Designing a minibinder for a bacterial Knr4/Smi1-like protein

The target is a bacterial Knr4/Smi1-like domain-containing protein: MEYSRIINLIKESDFVEFADYGDGIADEWIYKAETRLGLKLPDSYKWWLKCYSGGEISGEEIYSIYEMDFDSVRGGDIVYMSIVNGRNGLCGKERLFICEPPGAGESFYFATDDGLNDGEYPVYRLDLSDQTSSLYAKNFIDFLEKRIISFG

The starting binder: SDEPFKEEFEELLEGFKESVEEAFEKAEEEGKSEEELAKMLKNIGKYFRKKVGWLLGRYKRYRRAVAAQ

Folding the sequences together gives this model.
């Protein structure tokens, strides 16, 4: 996958706060996350973790890996949020949530039940008011682009 | 106003304090070595620094917008 377009969008968009501290997520922690989830993370999401380590688009956090114990970390860690969402009966393993914009009545997730397709999952939007889902983005990069453009 | 940013920063500080307390409790409960506890604390610090950086970025944008009025 080519990343030049998303890299330029991030640079051009001052409301995008992706890690500017040079700390990517360690491979050890990506492996731990995949092991705990029982699934492979998408190639583009792992690229983002290693290059940016996490962040926010206009104050909306995209879940990442906090490099802390998944059961005791609070908010923002994709594995932690998977555990919490599973306990609350929101989903089985087929929905891996990646973002819940504050107060918007929606949540976004990787649809994982068909496995990876060319190293990627599609991203769906869940309407929290009526529990309906719809395809939002073809993959994680498309998701980031759409979110960034929606605030630009 | 600055007040929402101050409130969020105070929440980050409280969360950091709680994470440190939990790290010491977990290390005792699980018998973690000094080296392992140091790694846990280092990672908690890394997370806190990222959160402050994101908040600071939002605050700087807010201040620039105010100055442009």
């Amino acid at each position: 996958m080519e990343y030049s377009r998303i890299i330029n969008l991030i640079k051009e968009s001052d409301f995008v706060e992706f890690a500017d501290y040079g700390d990517g997520i360690a491979d050890e922690w990506i492996y731990k996350a995949e092991t705990r989830l029982g699934l492979k993370l998408p190639d583009s999401y792992k690229w983002w973790l290693k290059c940016y380590s996490g962040g926010e688009i206009s104050g909306e956090e995209i879940y990442s890996i906090y490099e802390m114990d998944f059961d005791s970390v609070r908010g923002g860690d994709i594995v932690y949020m998977s555990i919490v969402n599973g306990r609350n009966g929101l989903c089985g393993k087929e929905r891996l949530f990646i973002c819940e914009p504050p107060g918007a009545g929606e949540s976004f997730y990787f649809a994982t039940d068909d496995g990876l397709n060319d190293g990627e999952y599609p991203v769906y939007r869940l309407d929290l008011s009526d529990q309906t889902s719809s395809l939002y983005a073809k993959n994680f990069i498309d998701f980031l682009e759409k979110r960034i453009i929606s605030f630009g | 106003s600055d007040e929402p940013f101050k409130e969020e920063f105070e929440e980050l500080l409280e969360g950091f304090k709680e994470s440190v307390e939990e790290a010491f409790e977990k290390a005792e409960e699980e018998g973690k070595s000094e080296e392992e506890l140091a790694k846990m604390l280092k990672n908690i610090g890394k997370y806190f620094r990222k959160k402050v950086g994101w908040l600071l970025g939002r605050y700087k944008r807010y201040r620039r917008a105010v100055a442009a009025q």

All structures and binding outcomes here are computed predictions, not measurements.

Do histidine in place of Asn43, leucine in place of Lys46 and asparagine in place of Arg61 affect how the binder binds?

Prediction: They seem to, and binding weakens greatly. In the parent, meaning the best design so far, Asn43 hydrogen-bonds to the backbone of target Glu67, while Lys46 and Arg61 form salt bridges with target Glu67 and Glu17. The new design has no reliable pose, plausibly because it gives up positive charges facing an acidic surface.

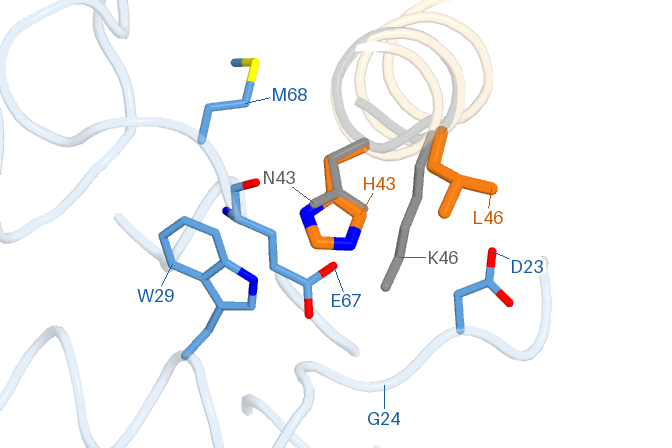
His43 and Leu46 overlaid near target Asp23 and Glu67, with old side chains gray, new ones orange and target residues blue. Only one of the repeated predictions is pictured each time, with dashes for its possible hydrogen bonds; the discussion ignores those that don't recur across predictions.

Would aspartate in place of Glu18, lysine in place of Glu22, methionine in place of Ile44 and proline in place of Arg58 improve the parent?

Prediction: No, a large setback, with no dependable placement. The parent's glutamates both pair with target Arg74, Ile44 rests against target Met68, and Arg58 pairs with target Glu56. Lysine may repel the target's arginine, and proline may distort the binder's second helix.

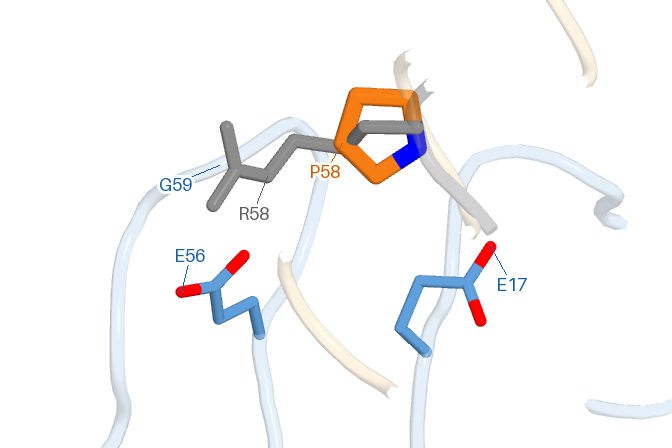
Proline in place of Arg58, overlaid near target Glu56 and Gly59.

Is a design with lysine in place of Gly31 and arginine in place of Lys51 better than the parent, worse or the same?

Prediction: Better, and both mutations carry forward. Loop position 31 makes no lasting contact either way. Arg51 keeps the salt bridge to target Glu61 and hydrogen-bonds to the backbone of target Gly75 instead of to target Tyr66. Binder Tyr47 also gains contacts with target Val73 and Gly75, though Lys46 loses its salt bridge. A closer fit to this target loop may explain the gain, but neither mutation is tested alone.

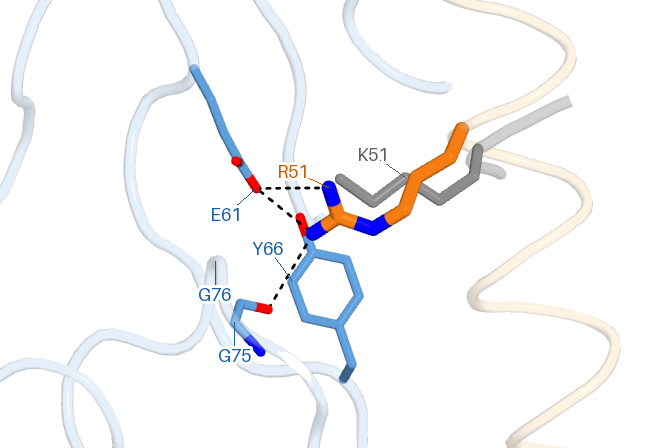
Arginine in place of Lys51, near target Glu61, Tyr66 and Gly75.

True or false: would a design with tyrosine in place of Lys50, asparagine in place of Arg51 and histidine in place of Arg61 outperform the parent?

Prediction: False, it falls far short, and its pose is uncertain. The parent's Lys50 hydrogen-bonds to target Ser53, and the arginines pair with target Glu61 and Glu17. Shorter, largely neutral replacements probably cannot sustain those pairs.

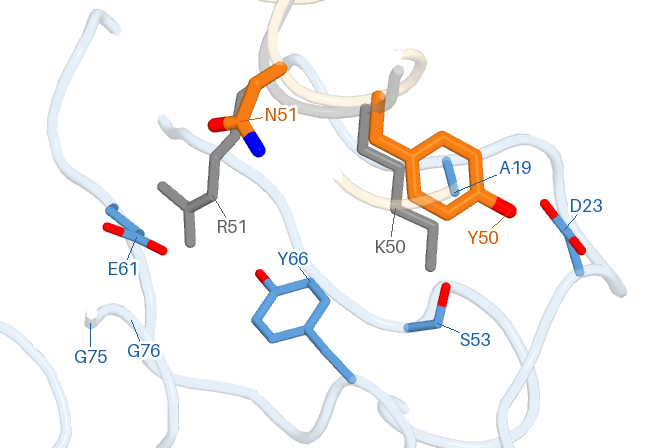
Tyr50 and Asn51 overlaid near target Ser53, Glu61 and Tyr66.

Do lysine in place of Arg51 and lysine in place of Gly57 leave the binder's affinity intact?

Prediction: Yes, affinity is about the same, and the parent stays. Lys51 keeps arginine's links to target Glu61 and Gly75, suggesting that either residue can serve. Lys57 turns a glancing contact with target Glu17 into a salt bridge, perhaps offset as binder Trp54 stops packing there and Arg61 loses contacts with target Asp14.

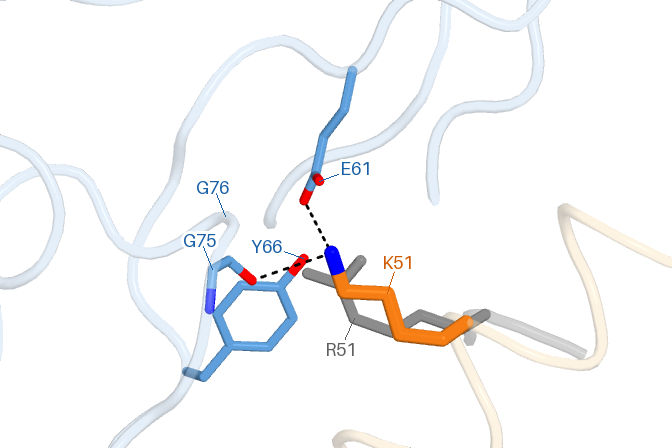
Lysine in place of Arg51, near target Glu61 and Gly75.

What would you expect aspartate in place of Glu18 and histidine in place of Arg64 to do to the binder's hold?

Prediction: Probably weaken it greatly. The old residues form salt bridges with target Arg74 and Asp14, respectively, and neither replacement keeps a steady contact. Binder Ser19 also loses its hydrogen bond to target Arg74. Aspartate preserves the charge but may lack the reach.

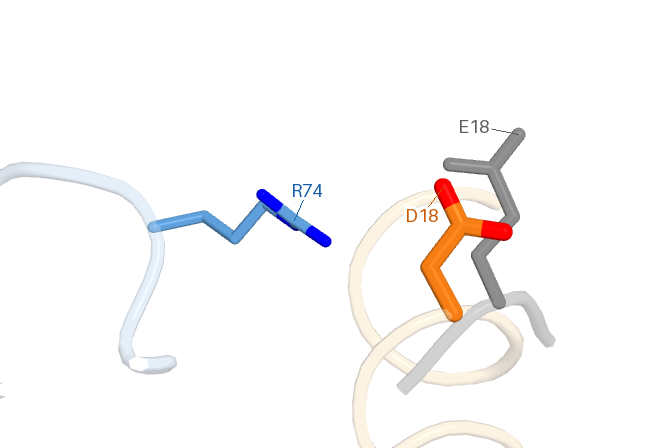
Aspartate in place of Glu18, near target Arg74.

Do glutamine in place of Glu18 and lysine in place of Gly53 affect how the binder binds?

Prediction: Apparently so, with much weaker binding and no trustworthy pose. Glutamine has glutamate's length but no charge to pair with target Arg74. Binder Gly53 only grazes target Glu17, and lysine may crowd that spot.

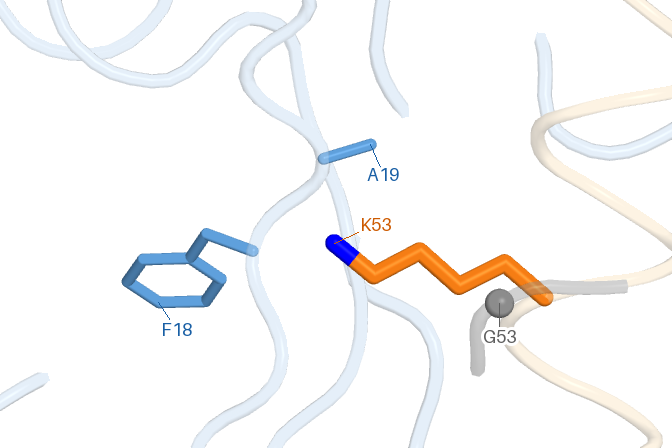
Lysine in place of Gly53, near target Phe18 and Ala19.

Would alanine in place of Lys50 and threonine in place of Arg58 improve the parent?

Prediction: No, a major setback, leaving the pose unresolved. The parent's Lys50 reaches target Ser53 and Tyr66, and Arg58 pairs with target Glu56. Small, neutral side chains are unlikely to span either gap.

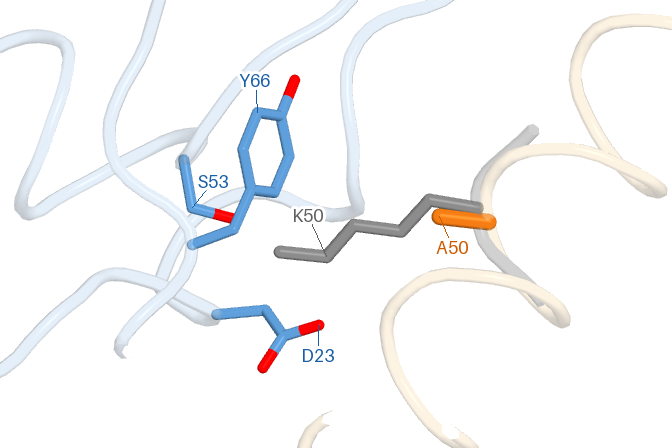
Alanine in place of Lys50, overlaid near target Ser53 and Tyr66.

With methionine in place of Tyr47, serine in place of Trp54 and tyrosine in place of Arg61, is the binder better, worse or the same?

Prediction: Far worse, with no convincing placement. The parent's Tyr47 lies against target Tyr66, Met68 and Val73, while Trp54 covers target strand residues Glu17, Gly55 and Glu56. Removing both rings probably strips away central packing, and the charge facing target Glu17 goes too.

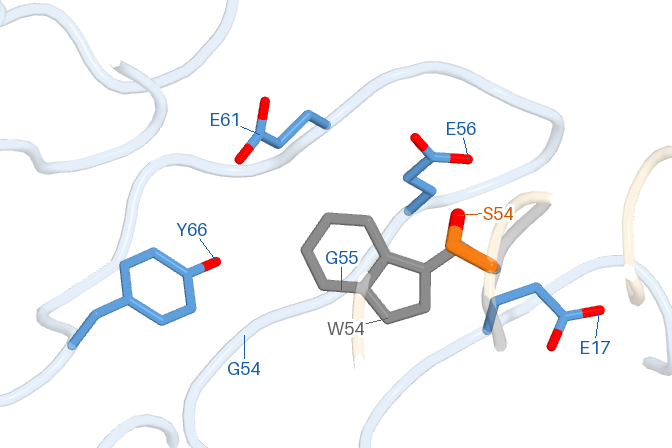
Serine in place of Trp54, overlaid near target Glu17, Gly55 and Glu56.

True or false: would a design with glutamate in place of Lys39, tyrosine in place of Phe48 and phenylalanine in place of Trp54 outperform the parent?

Prediction: True, and it becomes the parent. Position 39 still has no steady contact, and position 48 still just brushes target Arg74. Phe54 gives up tryptophan's hydrogen bond to the backbone of target Glu17, and trades packing against target Glu61 and Tyr66 for target Phe18, Ala19 and Gly54. Binder Lys50 gains contacts with target Ala19, Tyr21 and Asp23. The smaller ring may sit better, though its effect is not isolated.

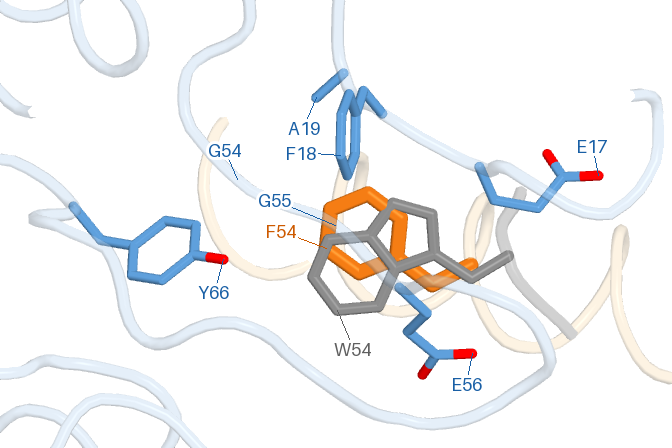
Phenylalanine in place of Trp54, near target Phe18, Ala19 and Gly55.

Do glutamate in place of Lys32, leucine in place of Gly45, lysine in place of Arg51 and methionine in place of Phe54 leave the binder's affinity intact?

Prediction: No, affinity drops sharply. Positions 32 and 45 have no steady contacts before or after, and Lys51 still pairs with target Glu61. Met54 loses the ring's contacts with target Glu17, Phe18, Ala19 and Gly54, hinting that this patch prefers a flat aromatic face.

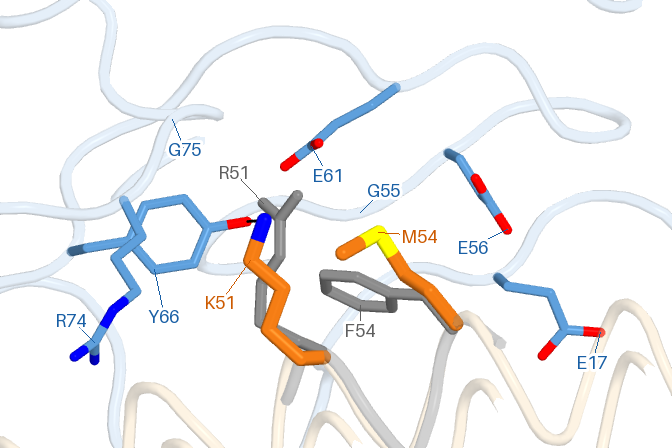
Met54 and Lys51 near target Gly55, Glu56 and Glu61.

What would you expect tyrosine in place of Phe9, proline in place of Lys17, lysine in place of Glu39 and phenylalanine in place of Arg51 to do to the binder's hold?

Prediction: Probably weaken it severely. Phe51 abandons target Glu61 and leans on target Arg74, the pose shifts, and binder Glu18 loses its salt bridge. The other mutated positions make no lasting contact, although proline may disturb the first helix.

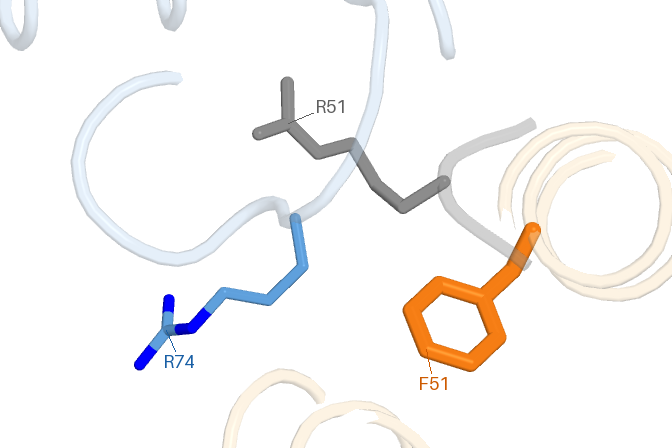
Phenylalanine in place of Arg51 near target Arg74, with the old binder overlaid.

Do isoleucine in place of Tyr47, arginine in place of Gly53, leucine in place of Phe54 and asparagine in place of Arg61 affect how the binder binds?

Prediction: They seem to weaken binding greatly, and no clear pose emerges. Isoleucine cannot reproduce tyrosine's hydrogen bond to the backbone of target Gly75, nor asparagine the salt bridge to target Glu17. Leucine may cover the target's strands poorly, and Arg53 may be too bulky.

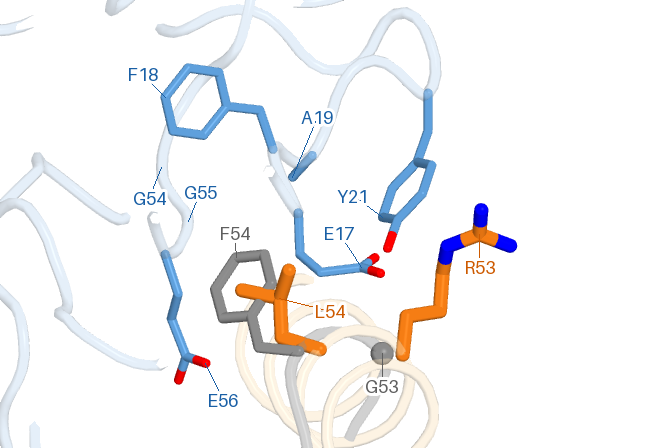
Leu54 and Arg53 overlaid near target Glu17, Tyr21 and Gly55.

Would histidine in place of Asn43, arginine in place of Gly57 and leucine in place of both Arg58 and Arg61 improve the parent?

Prediction: No, a large setback, without a reliable pose. Leucines cannot form the parent's salt bridges to target Glu56 and Glu17, and histidine may upset the hydrogen bond to target Glu67. A new arginine near target Glu17 apparently does not compensate.

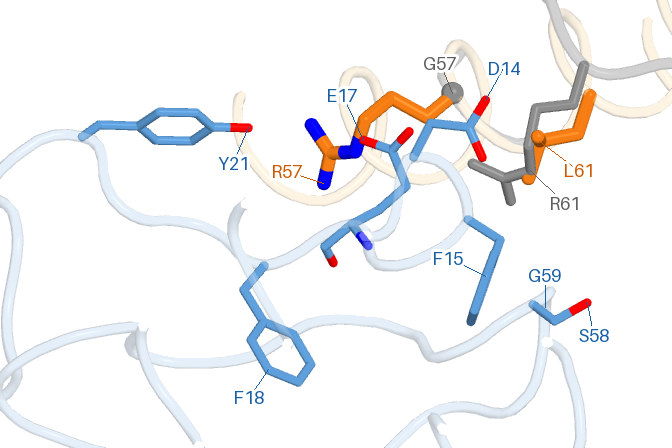
Leu61 and Arg57 overlaid near target Asp14, Phe15 and Glu17.

With arginine in place of Lys17, glycine in place of Lys31, tyrosine in place of Phe54 and lysine in place of Arg64, is the binder better, worse or the same?

Prediction: Better, and these mutations carry forward. Tyr54 leaves target Glu17, Phe18 and Ala19 but stays on target Gly54, Gly55 and Glu56, adding hydrogen bonds to the target's Gly55 backbone and Tyr66. Binder positions 17 and 31 still lack steady contacts, and Lys64 loses the salt bridge to target Asp14. The new hydroxyl is a plausible, unproven source of the gain.

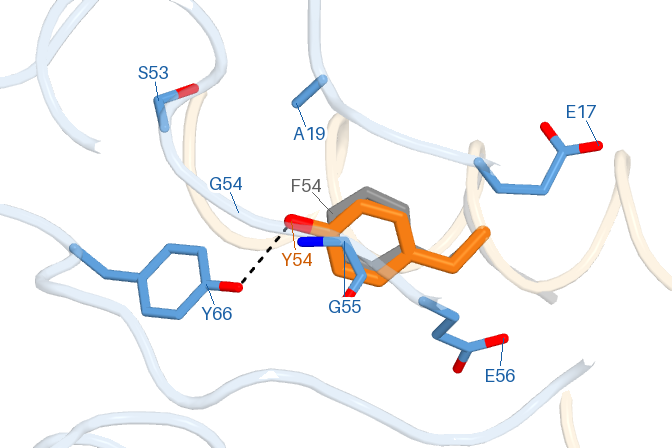
Tyrosine in place of Phe54, near target Gly55 and Tyr66.

True or false: would a design with tyrosine in place of Lys50 and methionine in place of Arg58 outperform the parent?

Prediction: False, it does far worse. Tyr50 keeps lysine's packing but loses the salt bridge to target Asp23 and the hydrogen bond to target Ser53. Met58 lets go of target Glu56 and Gly59, and the binder shifts. Packing alone seems insufficient here.

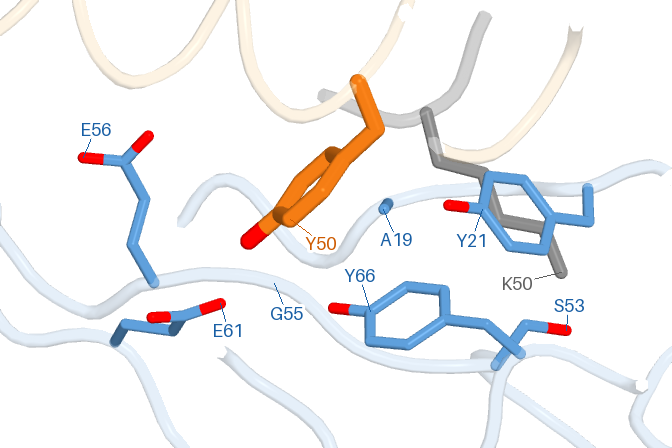
Tyrosine in place of Lys50, near target Ala19, Tyr21 and Tyr66.

Do glutamine in place of Ser19, leucine in place of Lys50, glutamate in place of Tyr54 and lysine in place of Arg58 leave the binder's affinity intact?

Prediction: No, affinity falls steeply, and the pose is uncertain. The parent's Ser19 only skims target Arg74, and Lys58 keeps a positive charge. Likelier causes are leucine's inability to pair with target Asp23 and an acid replacing the ring beside target Glu56.

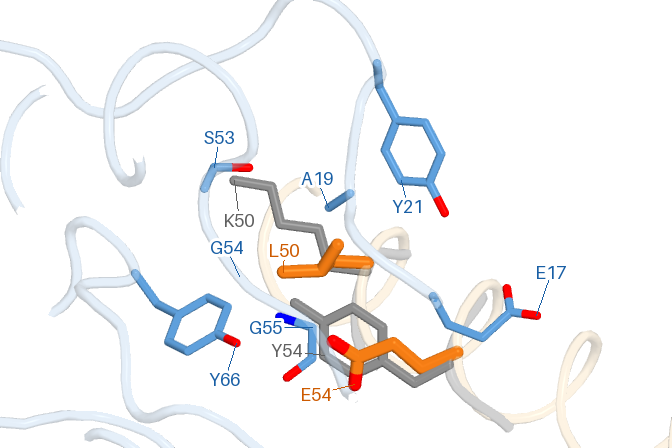
Glu54 and Leu50 overlaid near target Ser53, Gly55 and Tyr66.

The best design, predicted to bind far better than the start, differs from it by Arg17, Glu39, Tyr48, Arg51, Tyr54 and Lys64: SDEPFKEEFEELLEGFRESVEEAFEKAEEEGKSEEELAEMLKNIGKYYRKRVGYLLGRYKRYRKAVAAQ

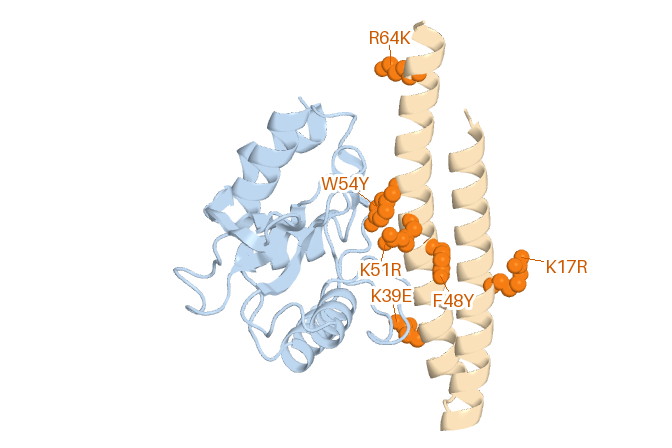
The final complex, with the target pale blue, the binder pale orange and side chains changed from the start as orange spheres.

The predictions favor long, positive side chains along the binder's second helix: Arg49 and Lys50 for target Asp23, arginine or perhaps lysine at 51 for target Glu61, Arg58 for target Glu56, and Arg61 for target Glu17. Between these they favor rings, with Tyr47 against target Tyr66, Met68 and Val73, and tyrosine or phenylalanine at 54 over target Gly54 and Gly55. Binder Asn43 and Ile44 add a hydrogen bond and nonpolar packing at target Glu67 and Met68. On the first helix, they favor Glu18 and Glu22 for target Arg74, and Lys26 for target Asp69.

They disfavor designs that shorten or neutralize these charged side chains, remove the rings, enlarge binder Gly53 or put proline in a helix. Because every design combines mutations, each single-position preference remains an inference.